Designing an antibody Fv against a ubiquitin-like domain

The starting design was an antibody Fv set against a helix and neighbouring strands of a ubiquitin-like domain-containing protein from Eubacteriales. Nothing was measured for binding, so every structure and outcome here is a computed prediction. Residues are numbered sequentially along each chain, not by an antibody scheme.

Target: MNRERAVIYFTMRLKNGKKREVDLDVPLTITANELVVGLNSAYHLGINTEDIKHCFLKAENPIALLRGNKTLADYKVMNGTRITFVEGEQ

Starting design: VH: EVQLVESGGGLVQPGGSLRLSCAASGFTFRIEDMSWVRQAPGKGLEWVSLILLFGIRAYADSVKGRFIISRDNSKNTLYLQMNSLRAEDTAVYYCARQVNSKQMHVWGQGTTVTVSS VL: DIQLTQSPSFLSASVGDRVTITCRASQGIGNGLAWYQQKPGKAPKLLIYGAGTLTSGVPSRFSGSGSGTEFKLTISSLQPEDFATYYCQQSMELAPKTFGQGTRLEIK

Backbone model:
Amino acid sequence: MNRERAVIYFTMRLKNGKKREVDLDVPLTITANELVVGLNSAYHLGINTEDIKHCFLKAENPIALLRGNKTLADYKVMNGTRITFVEGEQ
Amino acid sequence: EVQLVESGGGLVQPGGSLRLSCAASGFTFRIEDMSWVRQAPGKGLEWVSLILLFGIRAYADSVKGRFIISRDNSKNTLYLQMNSLRAEDTAVYYCARQVNSKQMHVWGQGTTVTVSS
Amino acid sequence: DIQLTQSPSFLSASVGDRVTITCRASQGIGNGLAWYQQKPGKAPKLLIYGAGTLTSGVPSRFSGSGSGTEFKLTISSLQPEDFATYYCQQSMELAPKTFGQGTRLEIK
């Protein structure tokens, strides 16, 4: 059975020491770049998506650096994957 | 002229299903963030769900696992599939267009869902 | 999750009065606060966003102020058409887009 979507835990670690967490239902058919663009737009993360080659998000379960044109399925993202943005690391 | 028109509401038994539709016009639908907000009779506004660019979705805890938000960009239509309905889901359901994933600038007129034995 | 508490829950006032409604957030939300007006049987209408920015077409007697955890909506000279319920909403977090419980304003 093909899995088309996953519920991931999105964590934002901000420079002020604050941490924000939200559950998101994401399509596994989108690319890492599309995820970065979508989350940057939604959360106003300050990522310079015009330089997308240097943009990434960190994943756990499995451990991966999400970037480029591989899909979330290619990275084996699944229900319960934690995806983290750290402000100031981009 | 920007418009949102909800439809698909009605009377349904507990445990039943309904699909709400929200027809959009007067703007570039495919790039806009959209939400569903509901209001139980005599109660306040409760955010239900949203859908973002690239199909990223979020849900209120009260509807997770039961409701599915989706959009069809070719039809300029937002959907809410409501499954396993409960009496507490009885409400007027509004669709709304968000600005920059923040406030809800344009609202539809609402469609009424009644979940009753 | 961010909780919003409005005060008062109910308010009765006369035409011409200055009215202030307060919204308090359970944690800091910067200026990410919107105010909506809802009349009976109608959809909500956005009045103010970004805590203090007035939406186009909203009368200038409406104003918003505050940042962080405490926000206020002020109607400087109450008019008969301002009878409505007012809601604040946090707009900093994507989800949940929490609303306050509402403030019902009646005009004497």

The heavy-chain CDR-H2 loop supplied much of the interface. Its Leu52, Phe54 and Ile56 covered a largely nonpolar target surface around the helix, while the backbone of its Arg57 paired with that of target Asp25. Heavy-chain Lys64, in the framework, formed a salt bridge with target Asp23. CDR-H3 reached target Ala42 and His44, and the light-chain CDR-L3 loop met target Arg20, Ala42 and Tyr43.

Round 1. Changing heavy-chain leucine 52 to methionine gave a design that was superior by the score and became the current lead. Both side chains rested against target Ala42. Flexible, unbranched methionine may have fitted the helix more comfortably, though no new contact showed this.

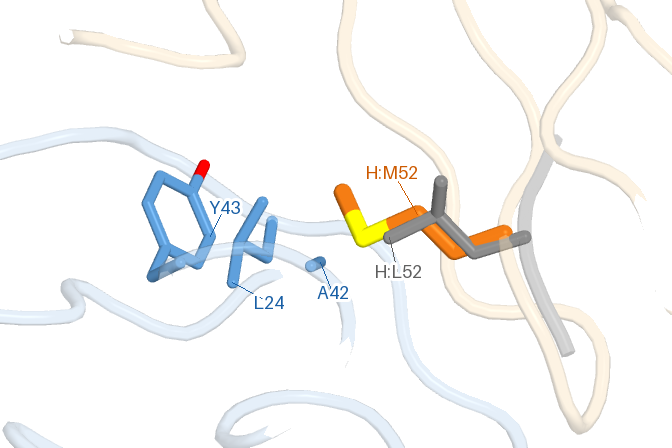
Heavy-chain leucine 52 to methionine near target Leu24, Ala42 and Tyr43, with the old side chain gray, the new one orange and target residues blue. The close-ups each come from a single predicted structure, whose polar contacts are dashed; the text follows the consensus of the predictions, so the two can differ.

Round 2. Heavy-chain glycine 55 to tryptophan, together with light-chain methionine 92 to tyrosine, was predicted to bind far worse. The glycine backbone had hydrogen-bonded to target Arg5, and the methionine had grazed target Arg20. The variant could not be placed reliably, so crowding by either ring was only a possible explanation.

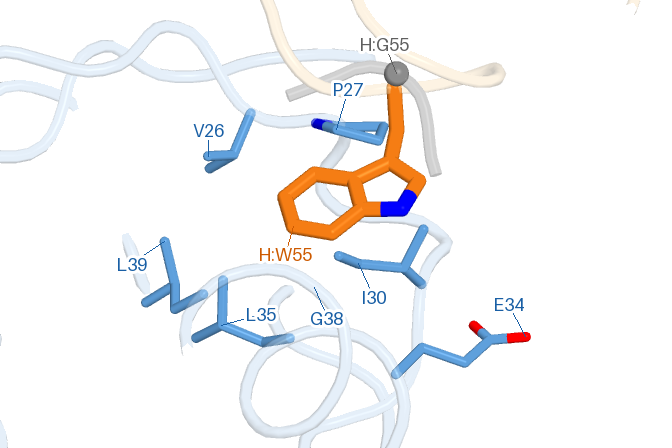
Heavy-chain glycine 55 to tryptophan, with target Val26, Pro27, Ile30 and nearby helix residues.

Round 3. Light-chain glutamate 93 to leucine left the score about level, and the lead stood. Leucine still lay against target Arg20 but could not form glutamate's salt bridge, suggesting that this charge pair was dispensable.

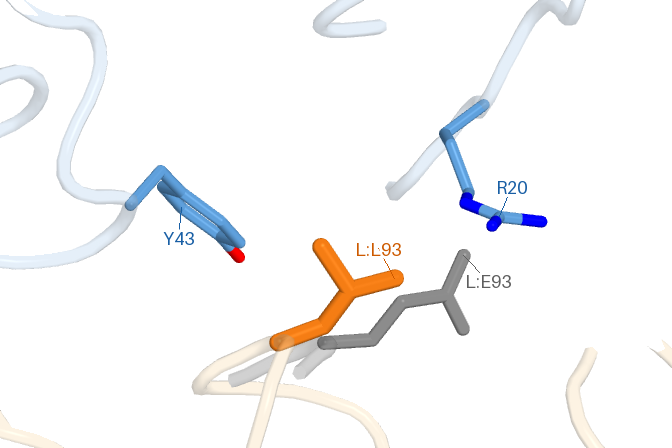
Light-chain glutamate 93 to leucine beside target Arg20 and Tyr43.

Round 4. With heavy-chain isoleucine 56 to tyrosine and light-chain glutamate 93 to tyrosine, the design was far inferior by the score. The isoleucine had nestled among target Leu24, Val26 and Gly38, and the glutamate had paired with target Arg20. No dependable binding arrangement emerged, and the round could not separate the two changes.

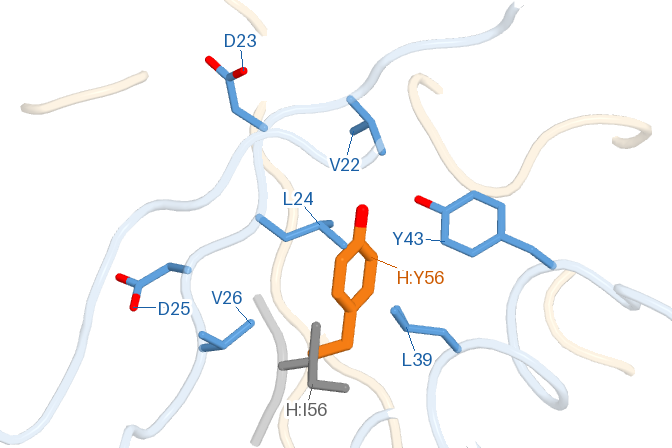
Heavy-chain isoleucine 56 to tyrosine, laid onto the earlier design's pose, near target Leu24, Val26 and Leu39.

Round 5. On its own, light-chain glutamate 93 to tyrosine was predicted to bind far worse. Tyrosine kept contact with target Arg20 without the salt bridge, and heavy-chain Met52 lost its packing against target Ala42. Since leucine had given up the same bridge harmlessly, the bulky ring was the likelier cause. This change could by itself have accounted for round 4.

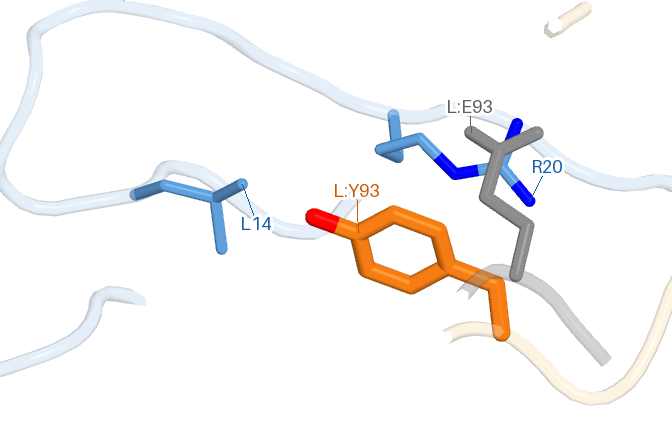
Light-chain glutamate 93 to tyrosine near target Leu14 and Arg20.

Round 6. Pairing heavy-chain phenylalanine 54 to glycine with light-chain alanine 95 to proline made little difference to the score, and neither was kept. The ring's packing on target Ile30, Glu34, Val37 and Gly38 gave way to faint contact with Pro27 and Ile30. Meanwhile, proline pressed more closely on target Tyr43 than alanine had. Either the ring mattered less than it appeared to, or proline offset its loss.

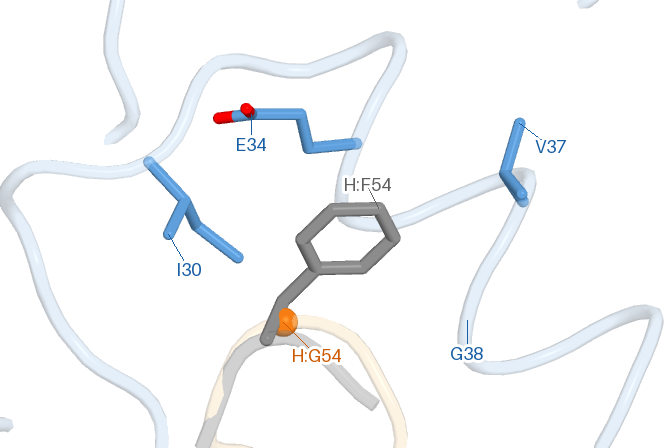
Heavy-chain phenylalanine 54 to glycine, with target Ile30, Glu34, Val37 and Gly38.

Round 7. Heavy-chain arginine 57 to threonine, combined with light-chain alanine 95 to proline, was predicted to bind better, and both entered the current lead. Arginine had placed a positive charge beside target Arg5. Threonine hydrogen-bonded to that residue instead and preserved the backbone pairing with target Asp25. Proline only brushed target Val22 and Tyr43, as alanine had. Light-chain Leu94 gained a backbone hydrogen bond to target Tyr43, while heavy-chain Lys102 left target His44. Relief of charge repulsion was a plausible reason for the gain, but neither change was tested alone.

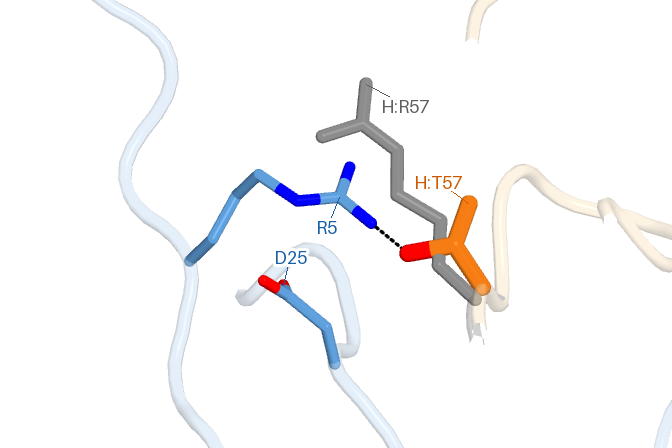
Heavy-chain arginine 57 to threonine beside target Arg5 and Asp25.

Round 8. A variant carrying heavy-chain glycine 55 to arginine and alanine 58 to glycine was inferior by the score. Arginine kept the backbone bond to target Arg5 and packed against Pro27, but brought like charges together again. The glycine lost alanine's light touch on target Leu24. Repulsion or a looser loop may have outweighed the extra packing gained by heavy-chain Met52 and Ile56.

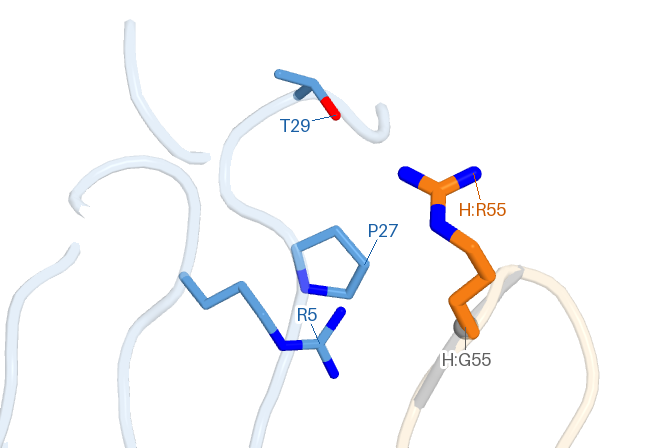
Heavy-chain glycine 55 to arginine near target Arg5, Pro27 and Thr29.

Round 9. Predicted binding was far worse after heavy-chain threonine 57 to tyrosine and light-chain leucine 94 to lysine. Tyrosine retained the backbone pairing with target Asp25 but traded the hydrogen bond to Arg5 for packing. Lysine kept leucine's contacts with target Ala42 and Tyr43 and added a hydrogen bond to the Ala42 backbone. The lost bond, or the cost of partly burying a charge, might have been responsible.

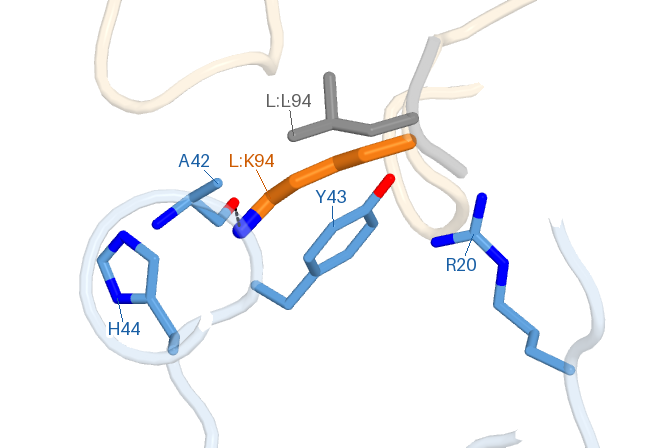
Light-chain leucine 94 to lysine among target Arg20, Ala42, Tyr43 and His44.

Round 10. Heavy-chain leucine 53 to phenylalanine with tyrosine 59 to serine proved far inferior by the score. Leucine had lain against target Gly38, whereas phenylalanine only skimmed Val37. Serine lost tyrosine's marginal contact with target Asp25. These small losses did not readily explain so large a drop.

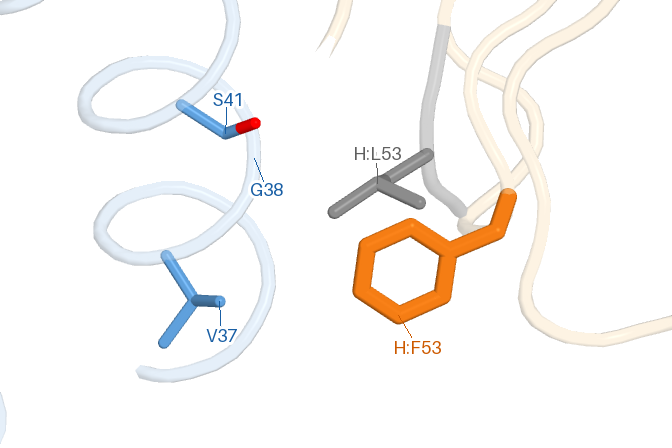
Heavy-chain leucine 53 to phenylalanine near target Val37, Gly38 and Ser41.

Round 11. Heavy-chain methionine 52 to phenylalanine was predicted to bind about as well as the current lead and was not adopted. The ring reached target Leu24 as well as Ala42, but light-chain Leu94 lost its backbone bond to target Tyr43. The site seemed to accept a larger nonpolar group without net benefit.

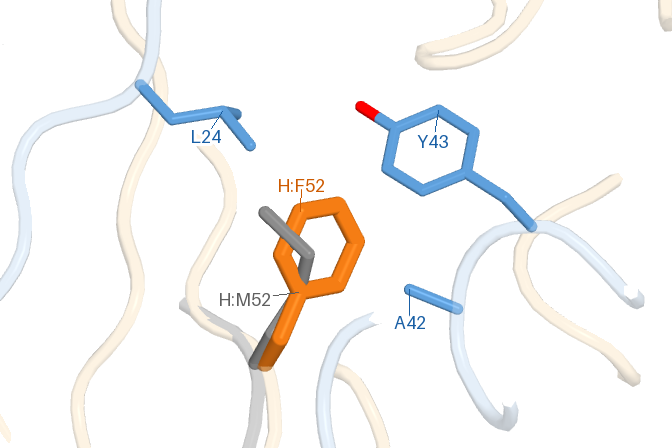
Heavy-chain methionine 52 to phenylalanine, with target Leu24, Ala42 and Tyr43.

Round 12. The score hardly moved with light-chain leucine 94 to isoleucine, so leucine stayed. Isoleucine preserved the packing and backbone bond with target Tyr43 but no longer packed against Ala42, a contact that apparently contributed little.

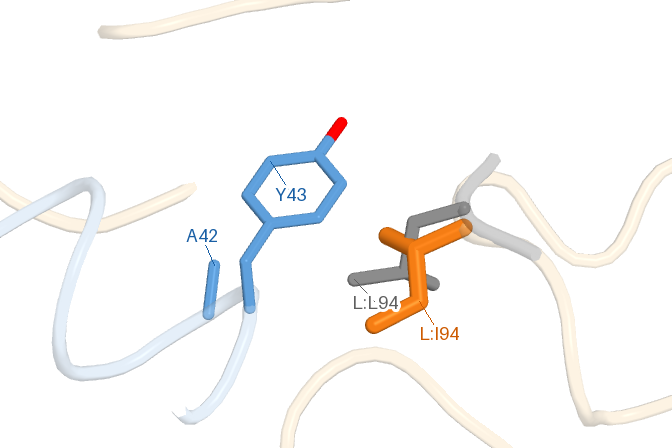
Light-chain leucine 94 to isoleucine beside target Ala42 and Tyr43.

Round 13. Heavy-chain serine 101 to aspartate and light-chain leucine 94 to glycine were together superior by the score, and both joined the current lead. Aspartate gave up serine's contact with target Ala42, and glycine only grazed target Arg20, Ala42 and Tyr43. Elsewhere, the backbones of light-chain Gly28 and Met92 gained hydrogen bonds to target Lys18 and His44 respectively, and heavy-chain Ile56 reached target Ile30. Heavy-chain Asn100 released target His44, and heavy-chain Leu53 and Phe54 eased off target Gly38. The Fv seemed to have resettled toward its light chain, though neither change could be credited alone.

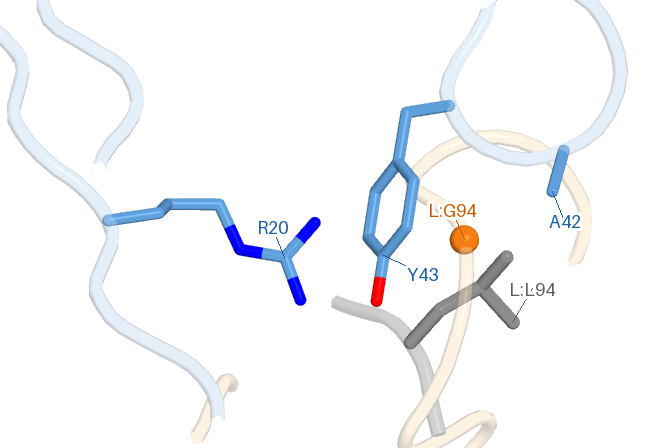
Light-chain leucine 94 to glycine near target Arg20, Ala42 and Tyr43.

Round 14. Light-chain glycine 28 to threonine plus glutamate 93 to asparagine left predicted binding essentially unchanged, and the lead was retained. Both the glycine's backbone bond and the glutamate's salt bridge to target Lys18 disappeared, while asparagine kept a backbone bond to target Arg20. New backbone bonds from light-chain Gly94 to target Arg20 and Ala42 may have compensated.

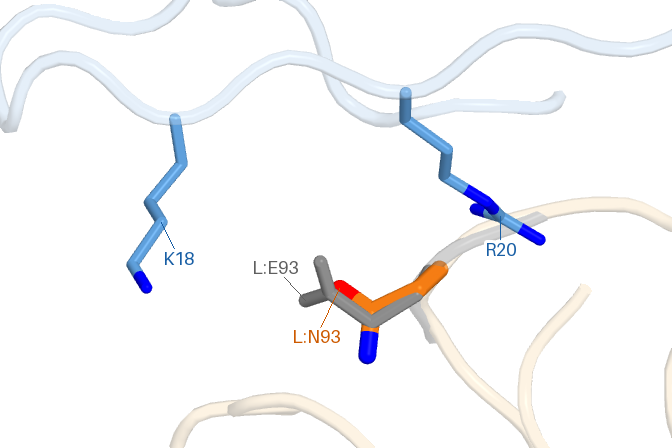
Light-chain glutamate 93 to asparagine, with target Lys18 and Arg20.

Round 15. Changing light-chain glycine 94 to aspartate and proline 96 to glutamine gave a design predicted to bind worse. Both positions lost their slight contacts around target Arg20. Despite some new contacts elsewhere, the light-chain backbone bonds to target Lys18 and His44 also vanished. Glycine and proline strongly influence backbone shape, so replacing them may have reshaped CDR-L3.

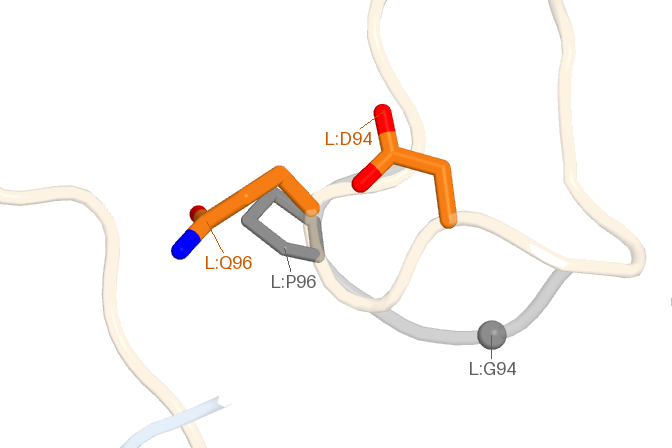
Light-chain glycine 94 to aspartate and proline 96 to glutamine, with the old binder laid onto the new pose and no target residue close enough to draw.

Round 16. Heavy-chain leucine 53 to tyrosine, made with tyrosine 59 to histidine, was inferior by the score. Neither new residue held a steady contact with the target. Heavy-chain Ile56 also lost its packing on target Leu35 and Gly38, and heavy-chain Thr57 its bond to target Arg5. Though peripheral, one or both positions may have helped seat CDR-H2.

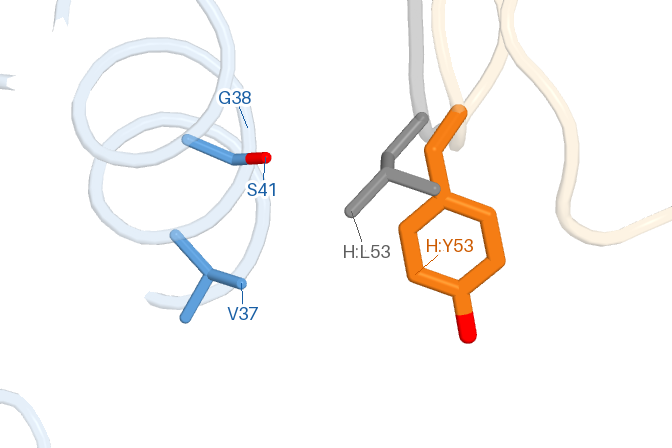
Heavy-chain leucine 53 to tyrosine near target Val37, Gly38 and Ser41.

Round 17. For heavy-chain alanine 58 to glutamate, the prediction was far worse binding. Alanine had lightly touched target Asp23 and Leu24, and the variant had no reliable placement. A longer, negatively charged side chain could have crowded this strand or been repelled by target Asp23.

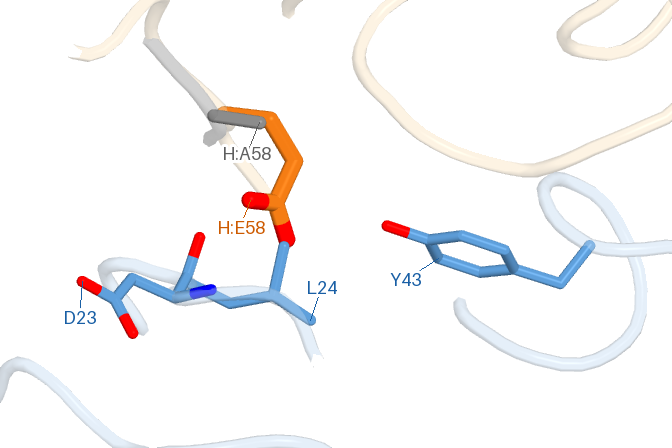
Heavy-chain alanine 58 to glutamate, laid onto the earlier design's pose, near target Asp23, Leu24 and Tyr43.

The best design overall came from round 13. It was far superior to the start by the score, and its interface was modelled with confidence. It carried heavy-chain Met52, Thr57 and Asp101, with light-chain Gly94 and Pro95.

Final design: VH: EVQLVESGGGLVQPGGSLRLSCAASGFTFRIEDMSWVRQAPGKGLEWVSLIMLFGITAYADSVKGRFIISRDNSKNTLYLQMNSLRAEDTAVYYCARQVNDKQMHVWGQGTTVTVSS VL: DIQLTQSPSFLSASVGDRVTITCRASQGIGNGLAWYQQKPGKAPKLLIYGAGTLTSGVPSRFSGSGSGTEFKLTISSLQPEDFATYYCQQSMEGPPKTFGQGTRLEIK

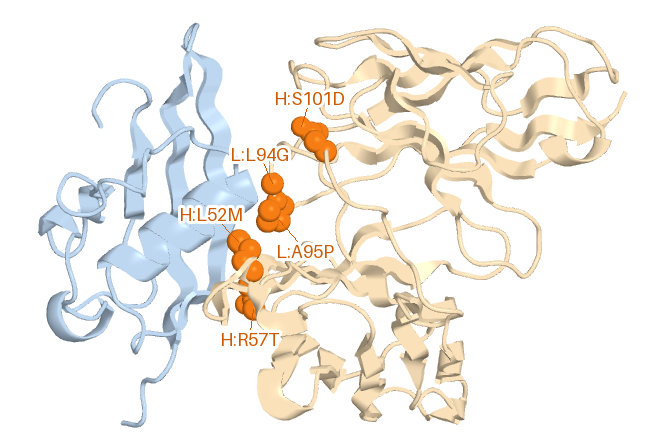
The final complex, with the target pale blue, the binder pale orange and side chains that differ from the start as orange spheres.

Against this target, the predictions favored a nonpolar CDR-H2 core. Heavy-chain Ile56 sat among target Leu24, Val26, Ile30 and the helix, and methionine or phenylalanine at heavy-chain position 52 covered target Ala42. Heavy-chain Phe54 added packing but was not shown to be essential. Along the target strand, the favored design used small, uncharged heavy-chain residues (Gly55, Thr57 and Ala58) and kept the salt bridge from heavy-chain Lys64 to target Asp23. In CDR-L3, the predictions favored light-chain Gly94, Pro95 and Pro96, with the loop's backbone bonding to target Arg20, Tyr43 and His44. A charge at light-chain position 93 appeared optional.

The clearest things to avoid were tyrosine at light-chain position 93 and glutamate at heavy-chain position 58. On weaker evidence from paired changes, the predictions also disfavored positive charge near target Arg5, charged residues at light-chain position 94, and aromatic rings at heavy-chain positions 53, 55 and 57.